Client: The target is UPF0225 protein DVK44_30620 from Actinomycetes, possibly just one domain of it: MARRTSRTARTRTSARSAPGTAALTPTPPTAPAGPCPCGRGEPYGACCGRFHTGAAAAPTPELLMRSRYSAFALLDAPYLLRTWAPATRPARLDLDPGTRWTGLEILETTGGSAFHPAGTVTFRARFREGGRDGELLERSRFERYGGAWVYVDGTFPE

The starting minibinder is: MSSEEIRREFDELIDELEKLVKPKDKRAKEILEFLRSISDERIIRKLLAAVKEPNYEEEIRKVLRKYEIKGIVSEEDLDAFLELVRKLRR

Backbone model:
């Protein structure tokens, strides 16, 4: 798996591409060596891709939120639904391929440690749709379900 | 109006809309179920205000925009909801 380890924008940290980049369902995947959509500066396969493939569960609400943001960007509705609390999970999730997610900023986190039953993440996600920029500002609630973190719902932060 | 009064008024709106749903209209049932589940009081207040406006369709679409961007509410879901509101306002 290629890693993006350089801090200069000019160099590509070379590694042989993993052959499974097209296996991410149901969307065209970001290559494992390509940048993770969540913006942490790590390759996708070493970042959110770990959670999307099921190799690991996200250990915190923040990492879950980042992985869900990446899933929106990659049109991975199955991942979004399986990381959604059953009580609040929508009947359908219709992701628009015409929405391009362009950035994520984590603003605040509360709770969510190994000792907390719940946590929140406040974030700003930027997008472009129809040639126009937009943003989503949300305080997302997370709770444990079967030992794993799941998304519950969100509100507008103050 | 208190938070309890706002929730009660919103639930009453949903109840009235449910009376207009055709028995086999799964989409209408599902959008109303979603709307009833909304806990964000700010959204509920805006929806209640929007339903009362002469340009209610535009106002409702603005309020529900965040859910549309997240794929939770589709264009077809919005159309189904707006048809119910249109019937209610007759």
């Amino acid at each position: 798996m290629a890693r993006r380890t350089s801090r200069t924008a000019r160099t590509r940290t070379s590694a042989r591409s993993a052959p499974g980049t097209a296996a991410l369902t149901p969307t065209p995947p970001t290559a494992p060596a390509g940048p993770c959509p969540c913006g942490r500066g790590e390759p996708y396969g070493a970042c959110c891709g770990r959670f999307h493939t099921g190799a690991a569960a996200a250990p915190t609400p923040e990492l879950l939120m980042r992985s869900r943001y990446s899933a929106f960007a990659l049109l991975d509705a199955p991942y979004l639904l399986r990381t959604w609390a059953p009580a609040t999970r929508p009947a359908r999730l219709d992701l628009d391929p015409g929405t391009r997610w362009t950035g994520l900023e984590i603003l605040e986190t509360t709770g969510g440690s190994a000792f907390h039953p719940a946590g929140t993440v406040t974030f700003r996600a930027r997008f472009r749709e129809g040639g126009r920029d937009g943003e989503l500002l949300e305080r997302s609630r997370f709770e444990r379900y079967g030992g794993a973190w799941v998304y519950v719902d969100g509100t507008f932060p103050e | 109006m208190s938070s309890e009064e706002i929730r009660r008024e919103f639930d009453e709106l949903i109840d009235e809309l449910e009376k207009l749903v055709k028995p086999k209209d799964k989409r209408a049932k599902e959008i109303l179920e979603f709307l009833r589940s909304i806990s964000d009081e700010r959204i509920i207040r805006k929806l209640l205000a929007a339903v009362k406006e002469p340009n209610y369709e535009e106002e409702i679409r603005k309020v529900l925009r965040k859910y549309e961007i997240k794929g939770i509410v589709s264009e077809e879901d919005l159309d189904a909801f707006l048809e119910l509101v249109r019937k209610l306002r007759r």

Consultant: Every structure and binding effect discussed here is a computational prediction, not a measurement.

Client: The binder's I69, in helix 4, packs against the target's W101 and F127. Suppose I69D were present. Would this become a poorer binder?

Consultant: Yes, a far poorer one in the prediction, with no reliable bound pose. Aspartate probably offers those aromatic rings too little nonpolar surface, and burying its charge would be costly.

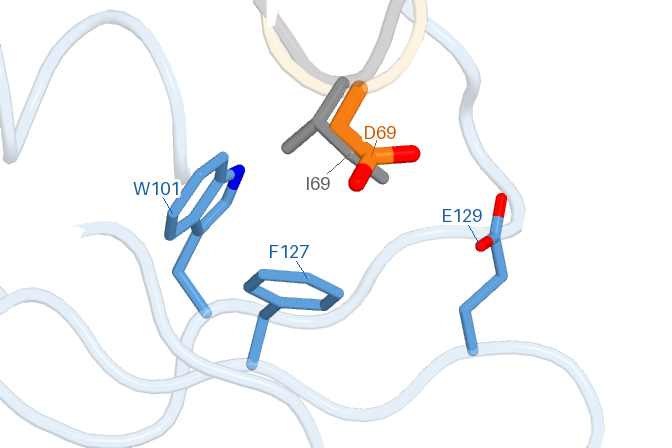
I69D beside the target's W101, F127 and E129, with the old side chain gray, the new one orange and target residues blue. Only one of the repeated predictions is pictured each time, with dashes for its possible hydrogen bonds; the discussion ignores those that don't recur across predictions.

Client: The binder's R65, in helix 4, forms a salt bridge with the target's E129. Its K70 lies against the target's F72 and L136, pairs with E138 and hydrogen-bonds to Y151. Its loop residue G71 makes a backbone hydrogen bond with the target's D94. What's the binding verdict on R65H/K70V/G71A?

Consultant: Unfavorable: much weaker predicted binding, and no dependable pose. Both salt bridges are probably lost, and alanine may strain the loop, but these effects can't be separated.

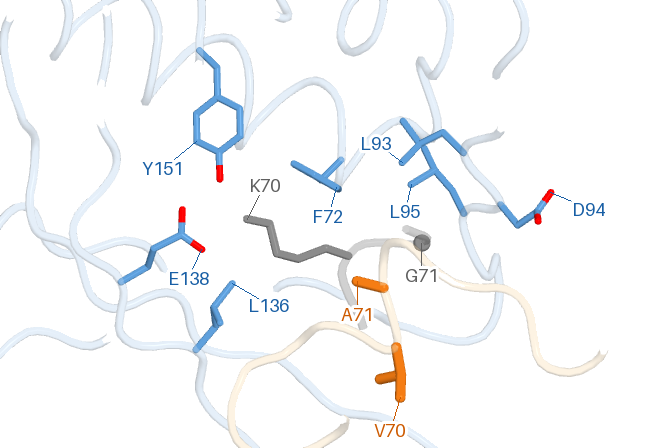
K70V and G71A with target residues including F72, D94, L136, E138 and Y151.

Client: The binder's I31, in helix 2, has no lasting target contact. True or false: I31V strengthens binding.

Consultant: False; predicted binding is essentially unchanged. Valine also stays off the target, though the pose shifts and the binder's R42 loses a hydrogen bond to the backbone of the target's F156. Trimming one methyl group seems tolerable, but the starting design remains the best so far.

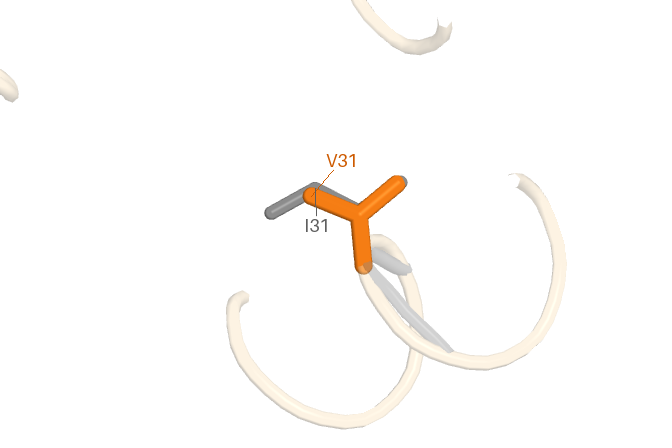
I31V, with no target residue near enough to draw.

Client: Back to the binder's R65 and its salt bridge with the target's E129. Is the R65E variant worth pursuing for binding?

Consultant: No, it is predicted to bind far worse, with no trustworthy placement on the target. Attraction would become repulsion, which suggests the positive charge matters.

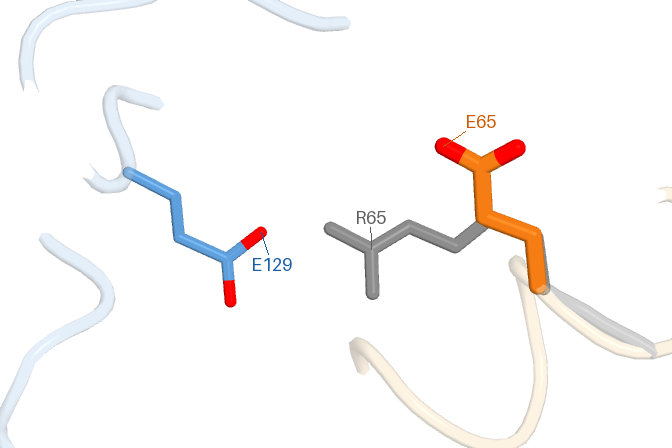
R65E beside the target's E129.

Client: And how's binding affected by R65P, at that same salt bridge?

Consultant: Very negatively in the model, which finds no settled pose. Proline can't pair with the target's E129 and may also distort helix 4. The lost salt bridge is what it shares with glutamate.

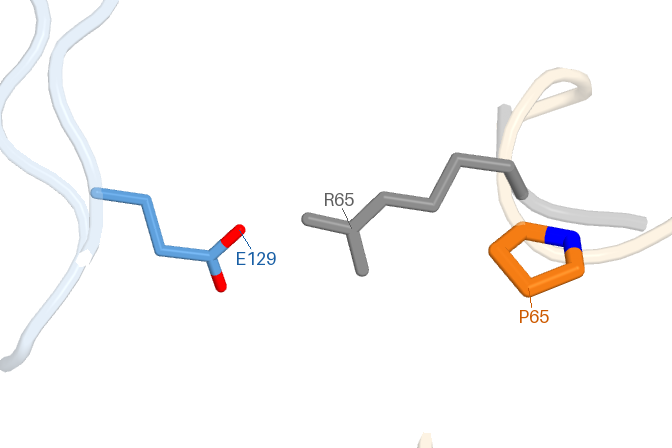
R65P beside the target's E129.

Client: The binder's I6, in helix 1, has no steady contact. Its E30, in helix 2, pairs with the target's R92, and its loop residue I72 rests on the target's W84. Suppose I6V/E30D/I72V were present. Would binding be poorer?

Consultant: No, it is predicted to be better, making this the best design so far. The pose shifts. The binder's V6 stays clear, D30 keeps the salt bridge and adds the target's A91, and V72 touches the target's W84 and P90. The binder's K70 trades the target's F72 for F156, while its K26 nears the target's like-charged R92. Shorter side chains may fit this loop more snugly, though no single edit can be credited.

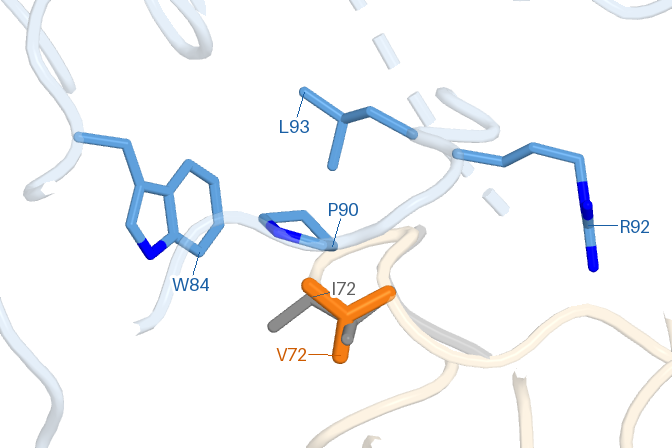
I72V with the target's W84, P90, R92 and L93.

Client: Building on that, the binder's K19 sits in helix 1 without a steady target contact. What's the binding verdict on K19R?

Consultant: Favorable: stronger predicted binding, so K19R joins the best design so far. Arginine has no steady contact either, so the contacts don't explain the gain.

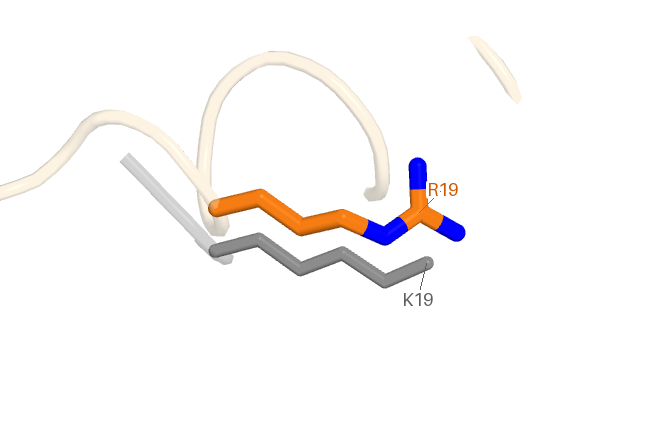
K19R, with no target residue within drawing range.

Client: The binder's K66, in helix 4, lies against the target's L136 and F156. True or false: K66Q strengthens binding.

Consultant: False; computed binding gets much weaker. Glutamine touches the same residues, although the binder's R42 loses contact with the target's E158. Lysine's charge may matter near this acidic part of the target, but the contacts explain little.

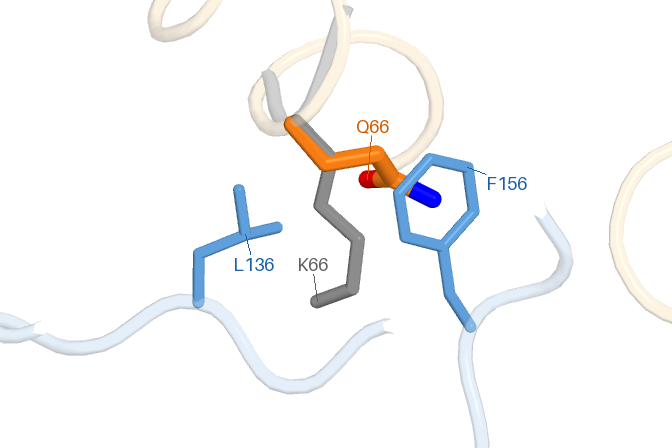
K66Q with the target's L136 and F156.

Client: The binder's K70 now touches the target's L136, F156, E138 and Y151. In the following loop, its V72 sits on the target's W84 and P90, while its V73 has no regular contact. Is K70L/V72R/V73A worth pursuing?

Consultant: No, it is expected to bind far worse, and its pose is uncertain. Leucine can't make lysine's salt bridge or hydrogen bond, and arginine brings bulk and charge to a nonpolar patch. Any of the edits could contribute.

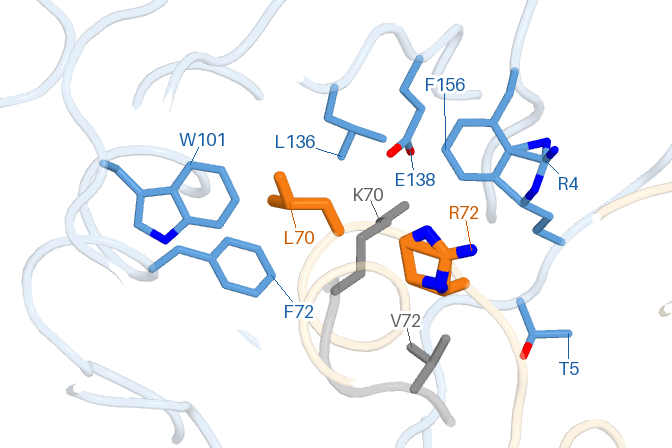
K70L and V72R with target residues including F72, W101, L136, E138 and F156.

Client: The binder's E75, in helix 5, makes no sustained target contact. How's binding affected by E75V?

Consultant: Negatively, by a large predicted margin. Valine makes none either, but the pose moves: the binder's D30 leaves the target's A91, its R42 leaves the target's E158, and its D77 loses a salt bridge with the target's R92. Valine suits helices less well than glutamate, so the effect may come through the binder's own shape.

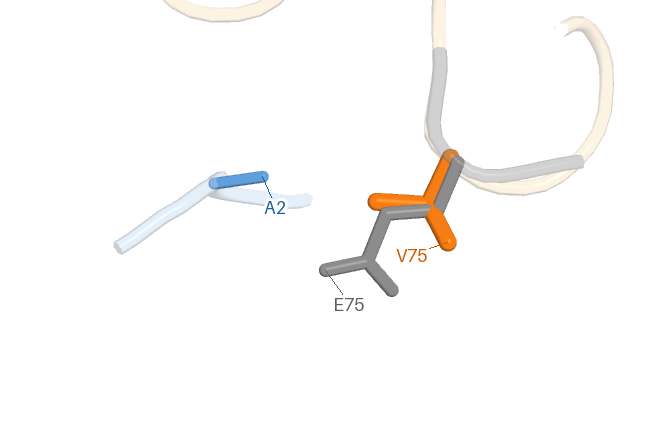
E75V with the target's A2.

Client: The binder's Y67, in helix 4, leans on the target's F156. Its K70 pairs with the target's E138 and touches Y151, L136 and F156, and its loop residue S74 contacts the target's D94. Suppose Y67L/K70R/S74A were present. Would this be a poorer binder?

Consultant: Yes, far poorer by prediction, with no credible pose. Arginine keeps the charge but may fit badly, while the other edits remove an aromatic ring and a small polar group. Which matters most is unresolved.

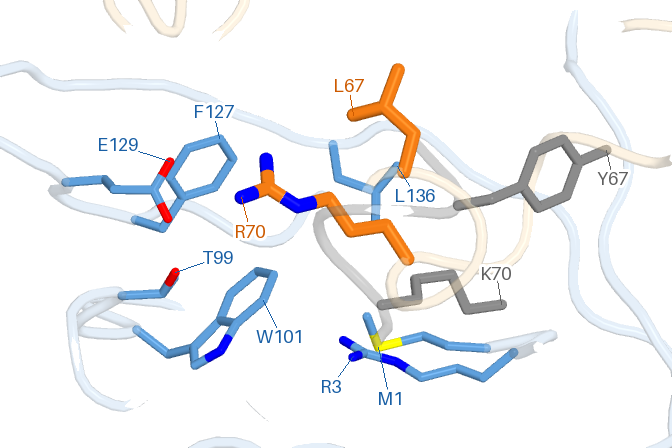
K70R and Y67L with target residues including W101, F127, E129 and L136.

Client: The binder's D30 contacts the target's A91 and R92, its R65 pairs with the target's E129, and its V73 has no steady partner. What's the verdict on D30E/R65F/V73G?

Consultant: Unfavorable: much weaker modelled binding, without a well-defined pose. The starting design docked with glutamate at binder position 30, so the lost R65 charge is a likelier cause, though glycine could also loosen the loop.

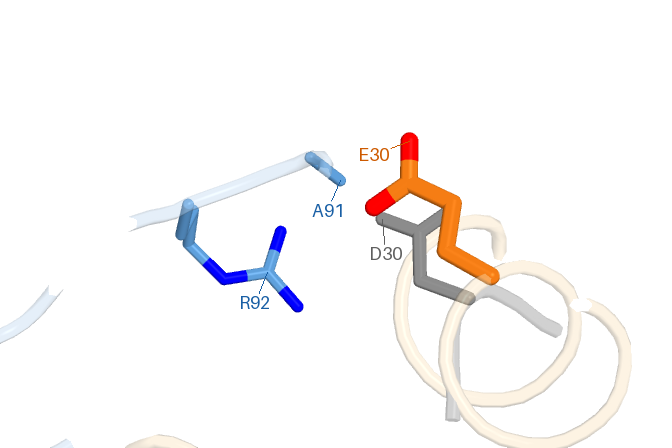
D30E with the target's A91 and R92.

Client: The binder's R42, in helix 3, rests against the target's E158. Its G71 bonds to the backbone of the target's D94, and its E76, in helix 5, has no steady contact. True or false: R42A/G71D/E76S strengthens binding.

Consultant: False; predicted binding gets far weaker, and no pose is convincing. Alanine would lack arginine's reach, and aspartate would put negative charge near the target's D94. Neither effect is isolated here.

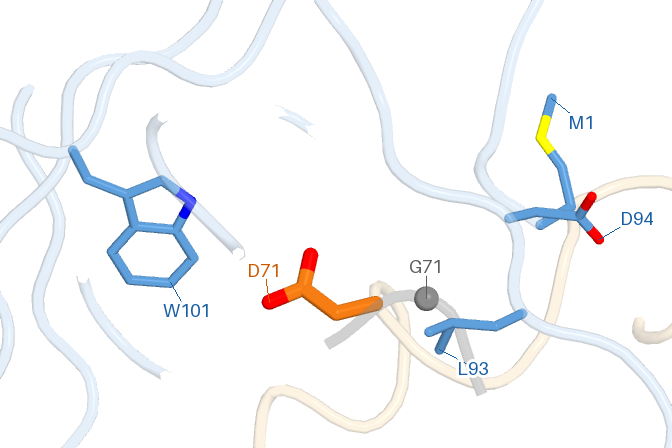
G71D with the target's M1, L93, D94 and W101.

Client: Take the binder's R42 alone, lying against the target's E158. Is R42Y worth pursuing?

Consultant: No, it is computed to bind much worse, with no secure pose. The target's chain ends in an acidic residue, which probably suits a flexible positive side chain better than a neutral ring.

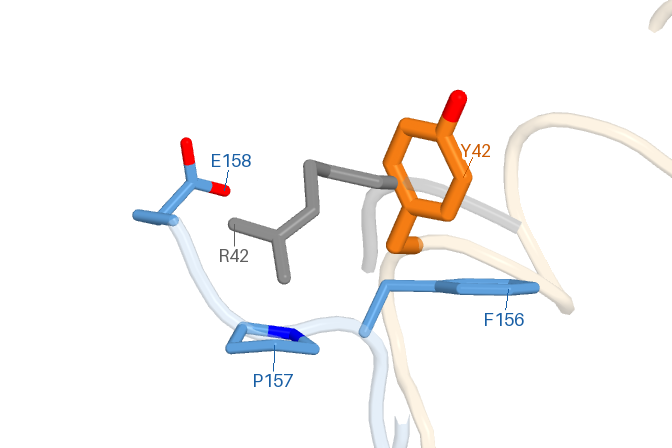
R42Y with the target's F156, P157 and E158.

Client: The binder's V72 nestles against the target's W84 and P90. How's binding affected by V72S?

Consultant: Very negatively in the prediction, leaving the pose unresolved. Small, polar serine probably covers those rings poorly, whereas both isoleucine and valine pack there.

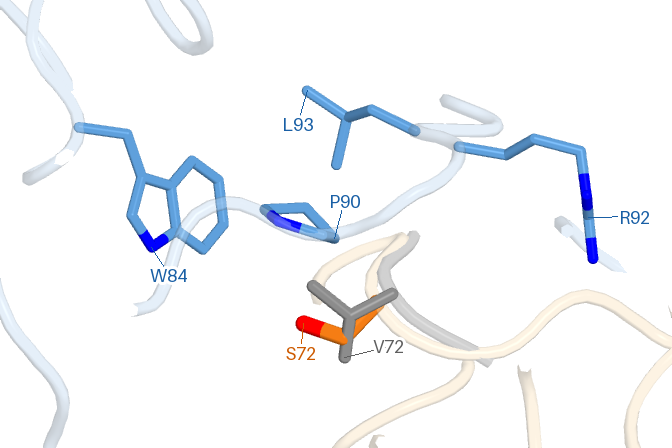
V72S with the target's W84, P90, R92 and L93.

Client: The binder's D30 meets the target's A91 and R92, its R65 pairs with the target's E129, and its E76 has no lasting partner. Suppose D30W/R65Y/E76W were present. Would binding be poorer?

Consultant: Yes, it is expected to be far poorer, with no reliable docking. Bulky aromatics replace the charges behind both salt bridges, a plausible cause, though individual shares are unknown.

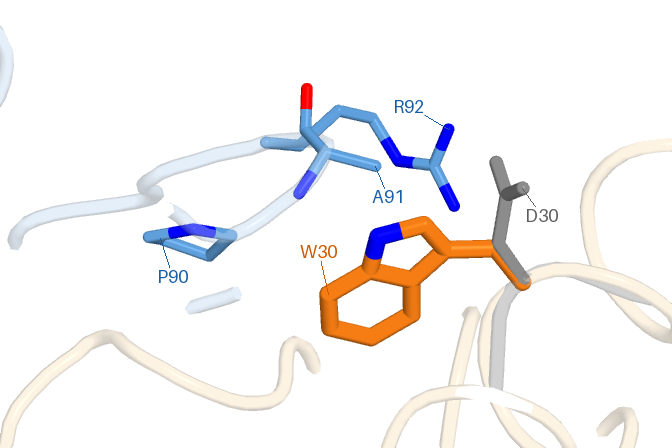
D30W with the target's P90, A91 and R92.

Client: The binder's S37, in helix 2, and E76 have no steady contacts, while its I43, in helix 3, packs against the target's F156. What's the verdict on S37R/I43T/E76K?

Consultant: Favorable: stronger predicted binding, and these edits are kept. The binder's R37 only grazes the target's A87 through P90, its T43 just brushes the target's F156, and its K76 has no steady contact.

Nearby, the binder's S39 gains a hydrogen bond to the target's D153, its D40 packs against the target's F156, and its R42 bonds to the backbone of the target's P157. The binder's K66 and K70 lose the target's L136 and F156, respectively. A closer fit along the target's tail may explain the gain, but it belongs to the edits as a group.

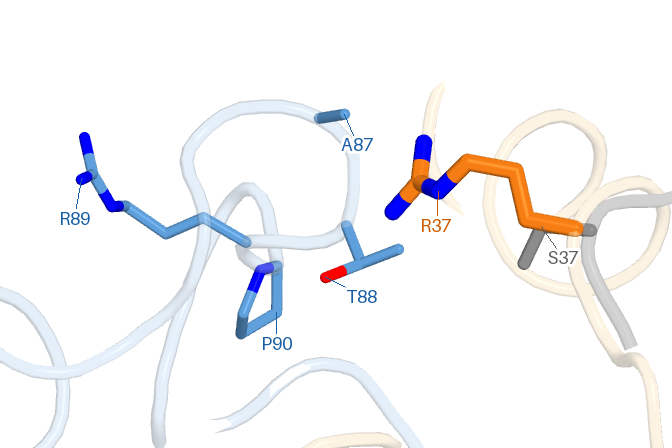
S37R with the target's A87, T88, R89 and P90.

Client: Which design is best overall?

Consultant: That one, carrying I6V/K19R/E30D/S37R/I43T/I72V/E76K. It is predicted to bind far better than the start, with a confidently modelled interface: MSSEEVRREFDELIDELERLVKPKDKRAKDILEFLRRISDERTIRKLLAAVKEPNYEEEIRKVLRKYEIKGVVSEKDLDAFLELVRKLRR

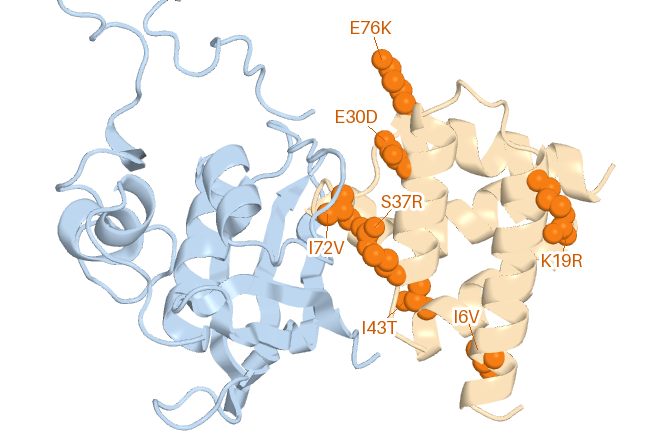
The final complex, with the target pale blue, the binder pale orange and side chains that differ from the start as orange spheres.

Client: So what does this target want from a binder?

Consultant: The predictions favor nonpolar packing flanked by complementary charges. Single edits support the binder's I69 against the target's W101 and F127, a compact hydrophobe at binder position 72 against the target's W84 and P90, and the binder's R65 opposite the target's E129. They also support long, positive side chains at binder positions 42 and 66, by the target's F156 to E158.

With support only from contacts and combined edits, the models favor the binder's K70 for the target's E138 and Y151, its G71 beside the target's D94, its Y67 on the target's F156, and acids at binder positions 30 and 77 for the target's R92.

The predictions argue against polar replacements at binder positions 69 and 72, and against losing the positive charges at 42, 65 and 66. Positions without target contacts need care too: K19R improves predicted binding, while E75V sharply weakens it.